User: Here is the target, Actin-related protein 2/3 complex subunit 3 from flowering plants (Mesangiospermae): MVYHSSFVDDDGIIKACGCPLLPLKTHIKGPAPASDPDKADIVDEAITFFRANVFFKNFHVKSPADKLLIYLTFYINIALKRLEGCRTLAVGTKAIINLGLEKVPVPGEPGFPFPGLFTLPQSQEEAEMLRNYLKQIREEMSGRLLSCAYRANGFPNKWWLAFAKRKFMNIVIL

And here is the starting minibinder, 82 residues long: ERVYRSIDEAVEAARREYSPEAFEKGYEVIEKNLLAGDLVRAAREAGELPDEAFGPSYYLFKAAESAGFERFREFLRRRRSQ

Predicted starting complex, target first:
Amino acid sequence: MVYHSSFVDDDGIIKACGCPLLPLKTHIKGPAPASDPDKADIVDEAITFFRANVFFKNFHVKSPADKLLIYLTFYINIALKRLEGCRTLAVGTKAIINLGLEKVPVPGEPGFPFPGLFTLPQSQEEAEMLRNYLKQIREEMSGRLLSCAYRANGFPNKWWLAFAKRKFMNIVIL
Amino acid sequence: ERVYRSIDEAVEAARREYSPEAFEKGYEVIEKNLLAGDLVRAAREAGELPDEAFGPSYYLFKAAESAGFERFREFLRRRRSQ
Repeated sequence: MVYHSSFVDDDGIIKACGCPLLPLKTHIKGPAPASDPDKADIVDEAITFFRANVFFKNFHVKSPADKLLIYLTFYINIALKRLEGCRTLAVGTKAIINLGLEKVPVPGEPGFPFPGLFTLPQSQEEAEMLRNYLKQIREEMSGRLLSCAYRANGFPNKWWLAFAKRKFMNIVIL
Repeated sequence: ERVYRSIDEAVEAARREYSPEAFEKGYEVIEKNLLAGDLVRAAREAGELPDEAFGPSYYLFKAAESAGFERFREFLRRRRSQ
């Protein structure tokens, strides 16, 4: 079973390296257009789909928005692994801030996690546009992940941390 | 690994494992979306559930996947008509 982003990257959406710069519900400065605060954005979708990824084993790209969804899924996995063992929201917040200080490569640079998924930048301006978008969306994602990974009392949410380890229940119906 | 002889056995095992409120919330999401044939929406709505209800939704979805989604849909239709 394969599922895909519901977001459409029509002519009004700027792309950088083939990545659509979809609108975000965010206060973080960056190149993303403002999103309707009453509607889900791609960050909401990625969080929902990350949790849903335990339902499916395969993911195939059908649109440019799916590429961004794959990137965000990768980032969530890194972030949740970084939160492993962080027993409180305060410790987890510091760990996520440190993750956000790490460099953000773009296609063609060492450390970009998906060689060939996105196109190489055609200019320095395109590279920096994507870098700034990825910085913006990662920072927004990190804030939302803290709200998922920790309960209101500040202690970890075991259901979210279990997903970081990709532990899946096997059920067999004869 | 959990092995069941029937869909009903798996569903009743889930009912016993989770609180009644959590089970009913998870069951409702799975039932609605699997009857509509919308597996992606089932996963999306399950992901938005309170953590307690996510457990049963995952359990029931995996049972449906193992049994075959059409076989599970037929089970859901029969249970609804009772």

What is the site like?

Expert: It spans the target's helical residues around Arg51 and Phe163, a strand from Ile171 to Ile173, and nearby loops. The starting binder has no reliable placement on the target. Every structure and outcome here is a computed prediction, with nothing measured in an assay.

User: What happens with the binder mutation Ser66 to Asp, in helix 4?

Expert: Predicted affinity stays about the same. Neither version settles into a dependable pose, so the added negative charge has no contacts to interpret. The starting design remains the parent sequence, the best so far and the base for each mutant.

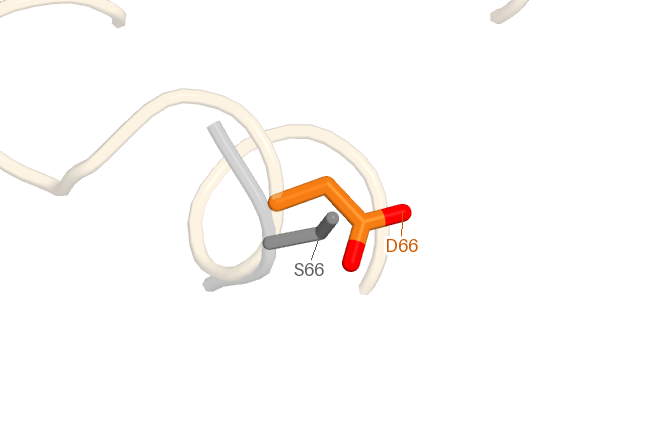
Binder Ser66 to Asp, with the old binder overlaid on the new pose, the old side chain gray, the new one orange and no target residue (blue in these close-ups) near enough to draw. Throughout, dashed lines are the polar contacts of just the one model drawn; only those that persist from model to model count as bonds in the text.

User: And Ile7 to Tyr, in helix 1?

Expert: The modelled interaction gets weaker, so Ile7 stays. The placement is uncertain with either residue, and contacts cannot explain the drop.

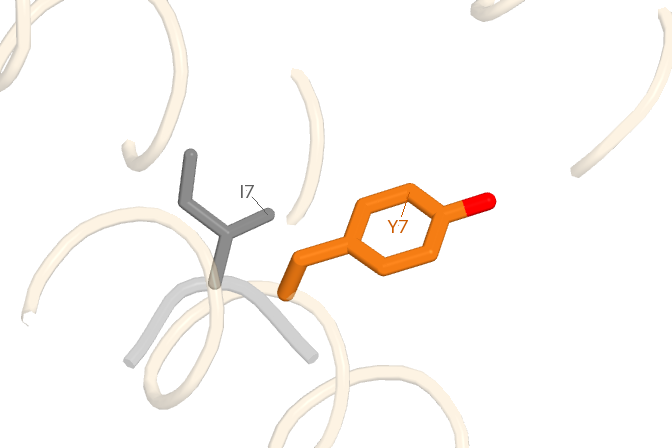
Binder Ile7 to Tyr, with the old binder overlaid on the new pose and no target residue within drawing range.

User: What about Gly47 to Ala, in helix 3?

Expert: Predicted affinity rises. The binder now takes a defined pose, with Ala47 resting against the target's Arg51 and Ala52. Alanine adds a methyl group and favors a helix more than glycine does, so it may both fill a small space and steady helix 3. This mutant becomes the parent sequence.

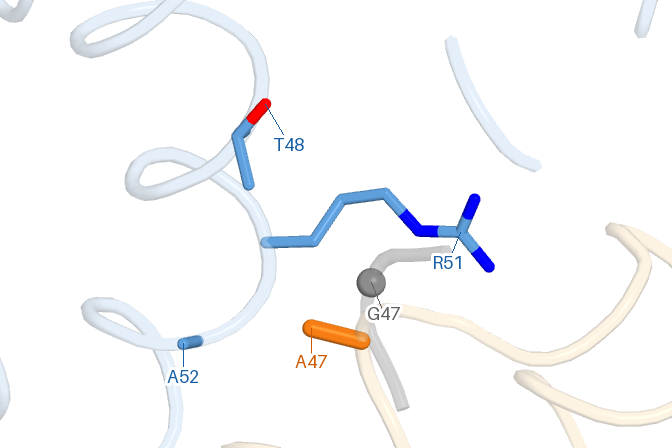
Binder Gly47 to Ala, with target Thr48, Arg51 and Ala52.

User: How does Leu49 to Phe fare, in the loop after that helix?

Expert: It lowers predicted affinity. The backbone of Leu49 hydrogen-bonds to the target's Arg51, whereas the mutant has no trustworthy pose. Phenylalanine has the same backbone, so its ring may be disturbing the loop's shape. Leu49 is kept.

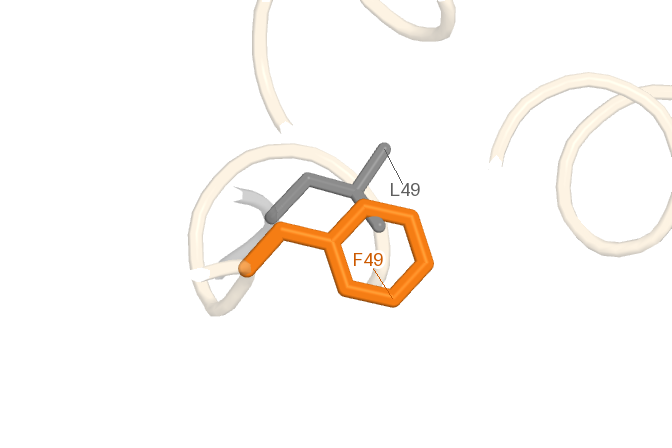
Binder Leu49 to Phe, with no target residue close enough to show.

User: What does Ala43 to Val do, in helix 3?

Expert: The modelled interaction weakens. Ala43 sits against the target's Phe55 and Phe56, and with valine the pose becomes uncertain. A branched side chain is probably too bulky beside those rings, and it suits a helix less well. Alanine stays.

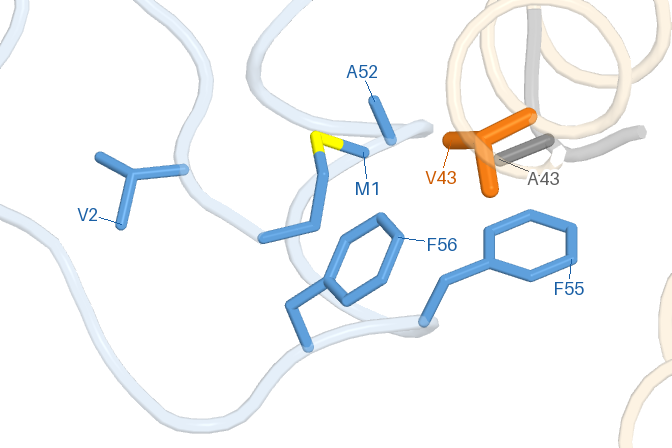
Binder Ala43 to Val, with target Met1, Val2, Ala52, Phe55 and Phe56.

User: And Phe54 to Gln, in helix 4?

Expert: Predicted affinity falls. The binder's Phe54 lies against the target's Arg51, Phe55 and Phe163, but the glutamine mutant cannot be placed reliably. A flexible polar side chain is likely a poor substitute for a ring on this largely aromatic patch. The mutation is dropped.

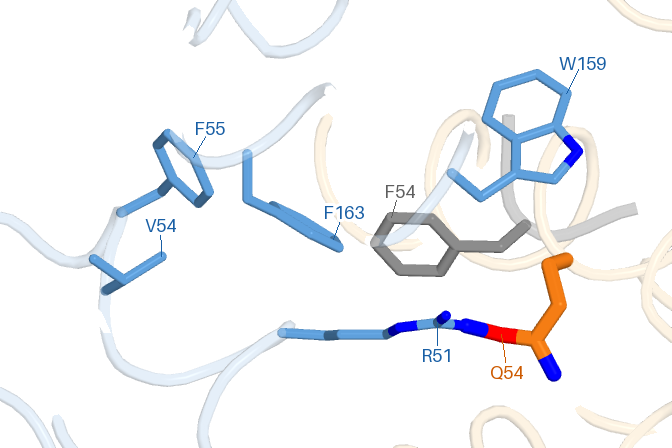
Binder Phe54 to Gln, with target Arg51, Val54, Phe55, Trp159 and Phe163.

User: What about Leu39 to Met, in helix 3?

Expert: There is little change in predicted affinity. Leucine leans on the target's Phe56, while methionine only grazes it, suggesting that a snug fit here is not essential. The parent sequence keeps Leu39.

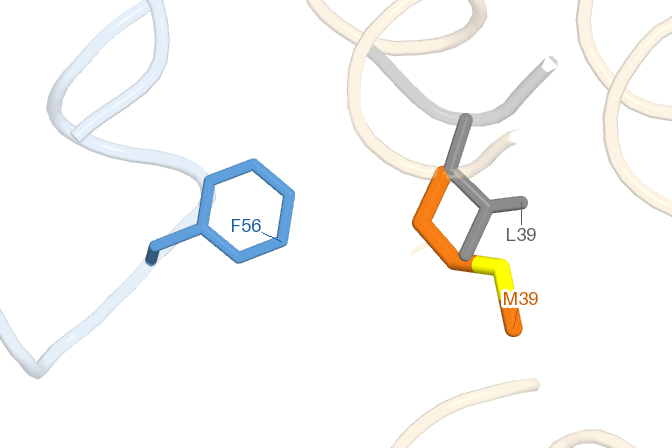
Binder Leu39 to Met, with target Phe56.

User: Further along that helix, what does Ala46 to Gly do?

Expert: The modelled interaction holds about level. Removing the methyl group leaves only a faint contact with the target's Phe55, so this methyl seems to matter less than its neighbor at 47. With nothing gained, Ala46 stays.

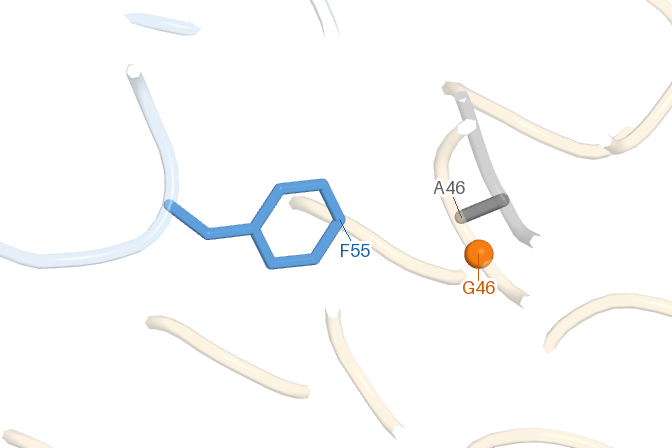
Binder Ala46 to Gly, with target Phe55.

User: And Arg5 to Gln, in the loop after the binder's strand?

Expert: Predicted affinity is roughly unchanged. Arg5 brushes the target's Leu174, and glutamine makes no lasting contact. The binder's Arg2 also loses its backbone hydrogen bonds to the target's Asn170 and Val172, and binder Val3 leaves Leu174. The contacts do not explain why these losses cost so little. Arg5 is retained.

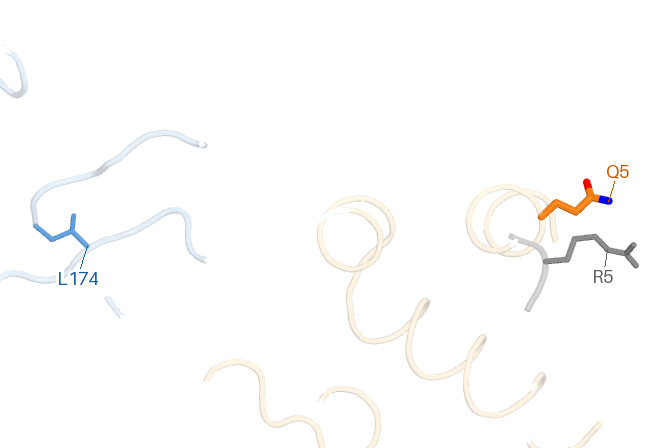
Binder Arg5 to Gln, with target Leu174.

User: What happens with Phe54 to Tyr, in helix 4?

Expert: The modelled interaction gets stronger. Tyrosine keeps the ring contacts with the target's Arg51, Phe55 and Phe163, and adds a hydrogen bond to the backbone of Arg51. Taken with the glutamine mutant, this suggests that a polar group helps here when an aromatic ring comes with it. Tyr54 joins Ala47 in the parent sequence.

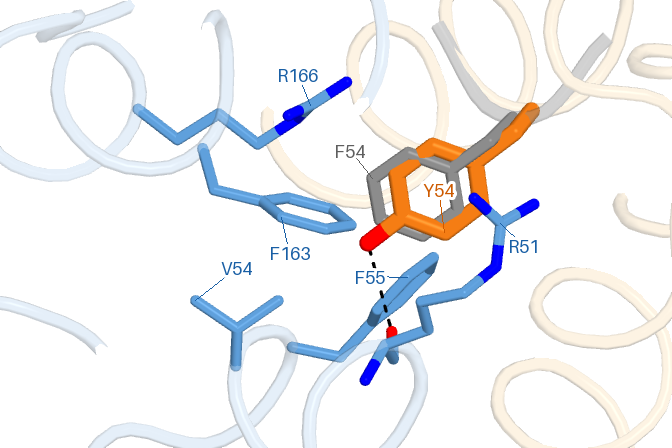
Binder Phe54 to Tyr, with target Arg51, Val54, Phe55, Phe163 and Arg166.

User: How about Phe61 to Met, in the same helix?

Expert: Predicted affinity hardly moves. Phe61 touches the target's Phe55 and Phe56, while methionine reaches only Phe55. Elsewhere, binder Glu17 gains a salt bridge to target Arg166, and binder Tyr54 and Tyr58 reach target Lys167. The binder also loses contacts with the target's Trp159, Asn157 and Phe55 backbone, so gains and losses may cancel. Phe61 stays.

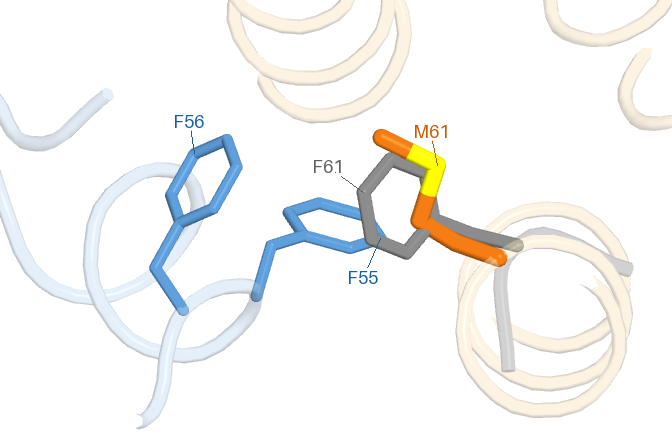
Binder Phe61 to Met, with target Phe55 and Phe56.

User: And Gly55 to Trp, also in helix 4?

Expert: Predicted affinity rises sharply. Glycine has no stable contact with the target, whereas tryptophan nestles against its Trp159, Ala162, Phe163 and Met169 and hydrogen-bonds to the backbone of Trp159. The large ring probably covers a hydrophobic surface that glycine leaves bare. Meanwhile, binder Arg44 shifts its hydrogen bond from target Tyr3 to the backbone of target Val2, and binder Lys62 stops resting on target Phe55. Trp55 is carried into the parent sequence.

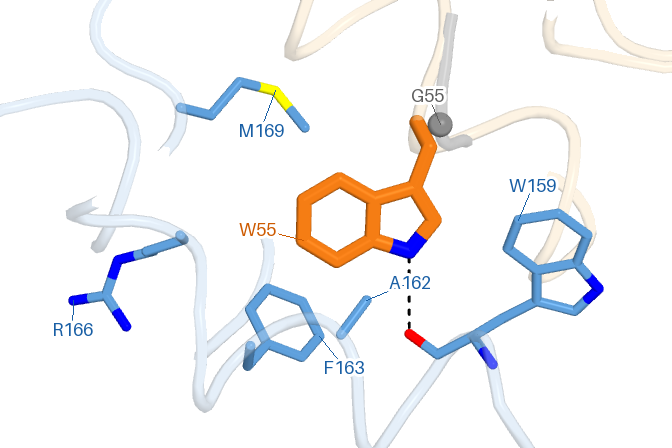
Binder Gly55 to Trp, with target Trp159, Ala162, Phe163, Arg166 and Met169.

User: What does Pro50 to Asp do, in the loop before helix 4?

Expert: It leaves the modelled interaction much as it is. Both residues only skim the target's Arg51, so the new negative charge forms no salt bridge with it. Binder Lys62 gains contact with target Ile171, while binder Tyr59 loses target Met169. Pro50 is kept.

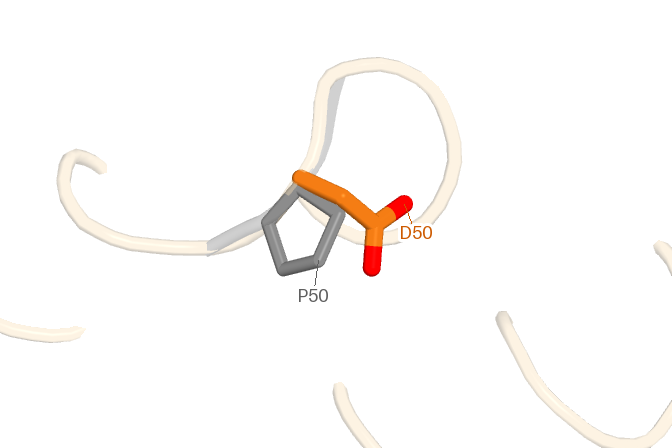
Binder Pro50 to Asp, with no target residue near enough to draw.

User: What about Trp55 to Phe, in helix 4?

Expert: Predicted affinity is about equal. Phenylalanine still covers the target's Trp159, Ala162 and Phe163, though the hydrogen bond and the Met169 contact disappear. Among other shifts, binder Tyr54 gains contact with target Trp159 and binder Tyr18 loses it. Aromatic packing therefore seems more important here than tryptophan's hydrogen bond. The parent sequence retains Trp55.

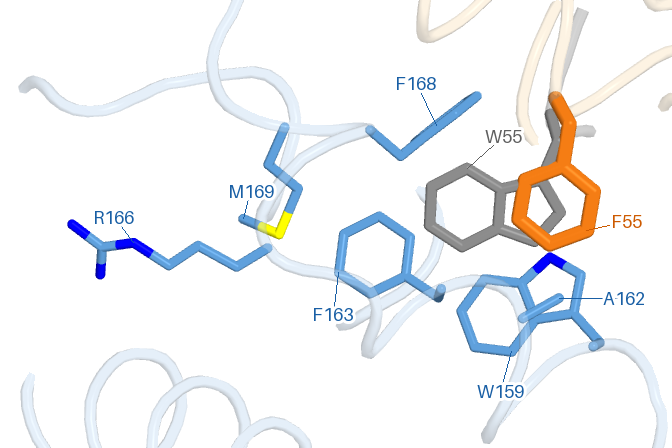
Binder Trp55 to Phe, with target Trp159, Ala162, Phe163, Arg166, Phe168 and Met169.

User: And Trp55 to Lys, at the same position?

Expert: The modelled interaction gets much weaker. Of tryptophan's partners on the target, lysine touches only Trp159, and without the hydrogen bond. The binder's Tyr18 and Glu52 also lose contact with Trp159. A slender, charged side chain presumably cannot cover this hydrophobic patch as either ring does. Trp55 stays.

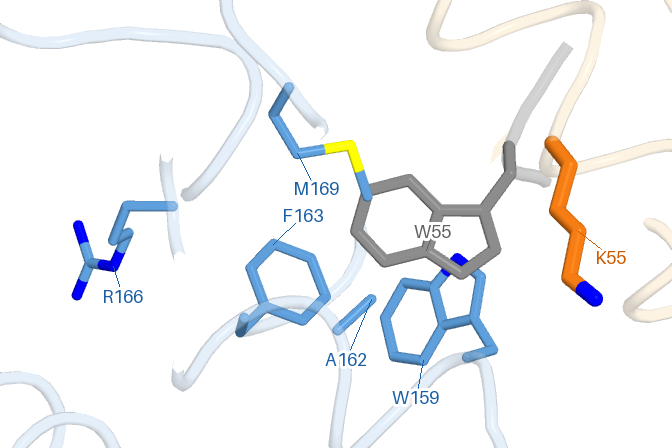
Binder Trp55 to Lys, with target Trp159, Ala162, Phe163, Arg166 and Met169.

User: What happens with Ala63 to Val, further along helix 4?

Expert: Predicted affinity drops, so Ala63 is kept. Alanine touches the target's Ile173, and valine reaches Ile171 as well, as does binder Ser66. Binder Tyr18 and Asp51 lose their contacts with target Trp159 and Asn157, but that also happens in mutants with no clear penalty. The contacts leave the cause open, though valine's branching may strain the helix.

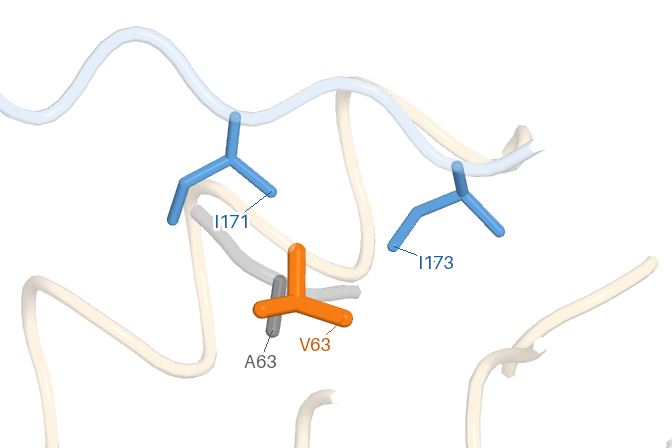
Binder Ala63 to Val, with target Ile171 and Ile173.

User: Which design is best overall?

Expert: The one combining Gly47 to Ala, Phe54 to Tyr and Gly55 to Trp. Its predicted affinity is far above that of the start, and its modelled interface is well defined.

Its sequence is: ERVYRSIDEAVEAARREYSPEAFEKGYEVIEKNLLAGDLVRAAREAAELPDEAYWPSYYLFKAAESAGFERFREFLRRRRSQ

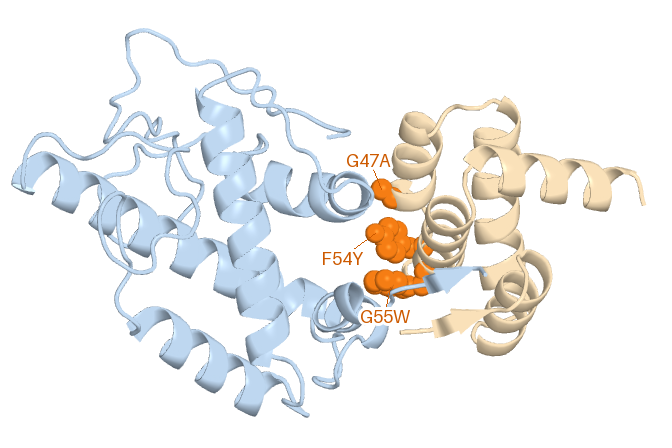
The final complex, with the target pale blue, the binder pale orange and the side chains that differ from the start as orange spheres.

User: So what does this target want from a binder?

Expert: The predictions favor aromatic side chains on helix 4. Binder position 55 does best with tryptophan or phenylalanine against the target's Trp159, Ala162 and Phe163. Position 54 prefers tyrosine, which combines ring contacts to the target's Phe55 and Phe163 with a hydrogen bond to its Arg51 backbone. Alanine is favored at binder position 47, against target Arg51 and Ala52, and also at 43 and 63.

In the final model, binder residues 2 to 4 also pair through their backbone with the target's Asn170, Val172 and Leu174, and binder Asp51 forms a salt bridge with target Arg51, though no mutant tests those positions directly. Binder positions 5, 39, 46, 50 and 61 tolerate the substitutions tried.

The predictions argue against glycine at 47 or 55, lysine at 55, glutamine at 54, valine at 43 or 63, and the aromatic replacements tried at 7 and 49. They favor a ring where the target offers a broad hydrophobic patch, and a small side chain where the binder's helices lie close against it.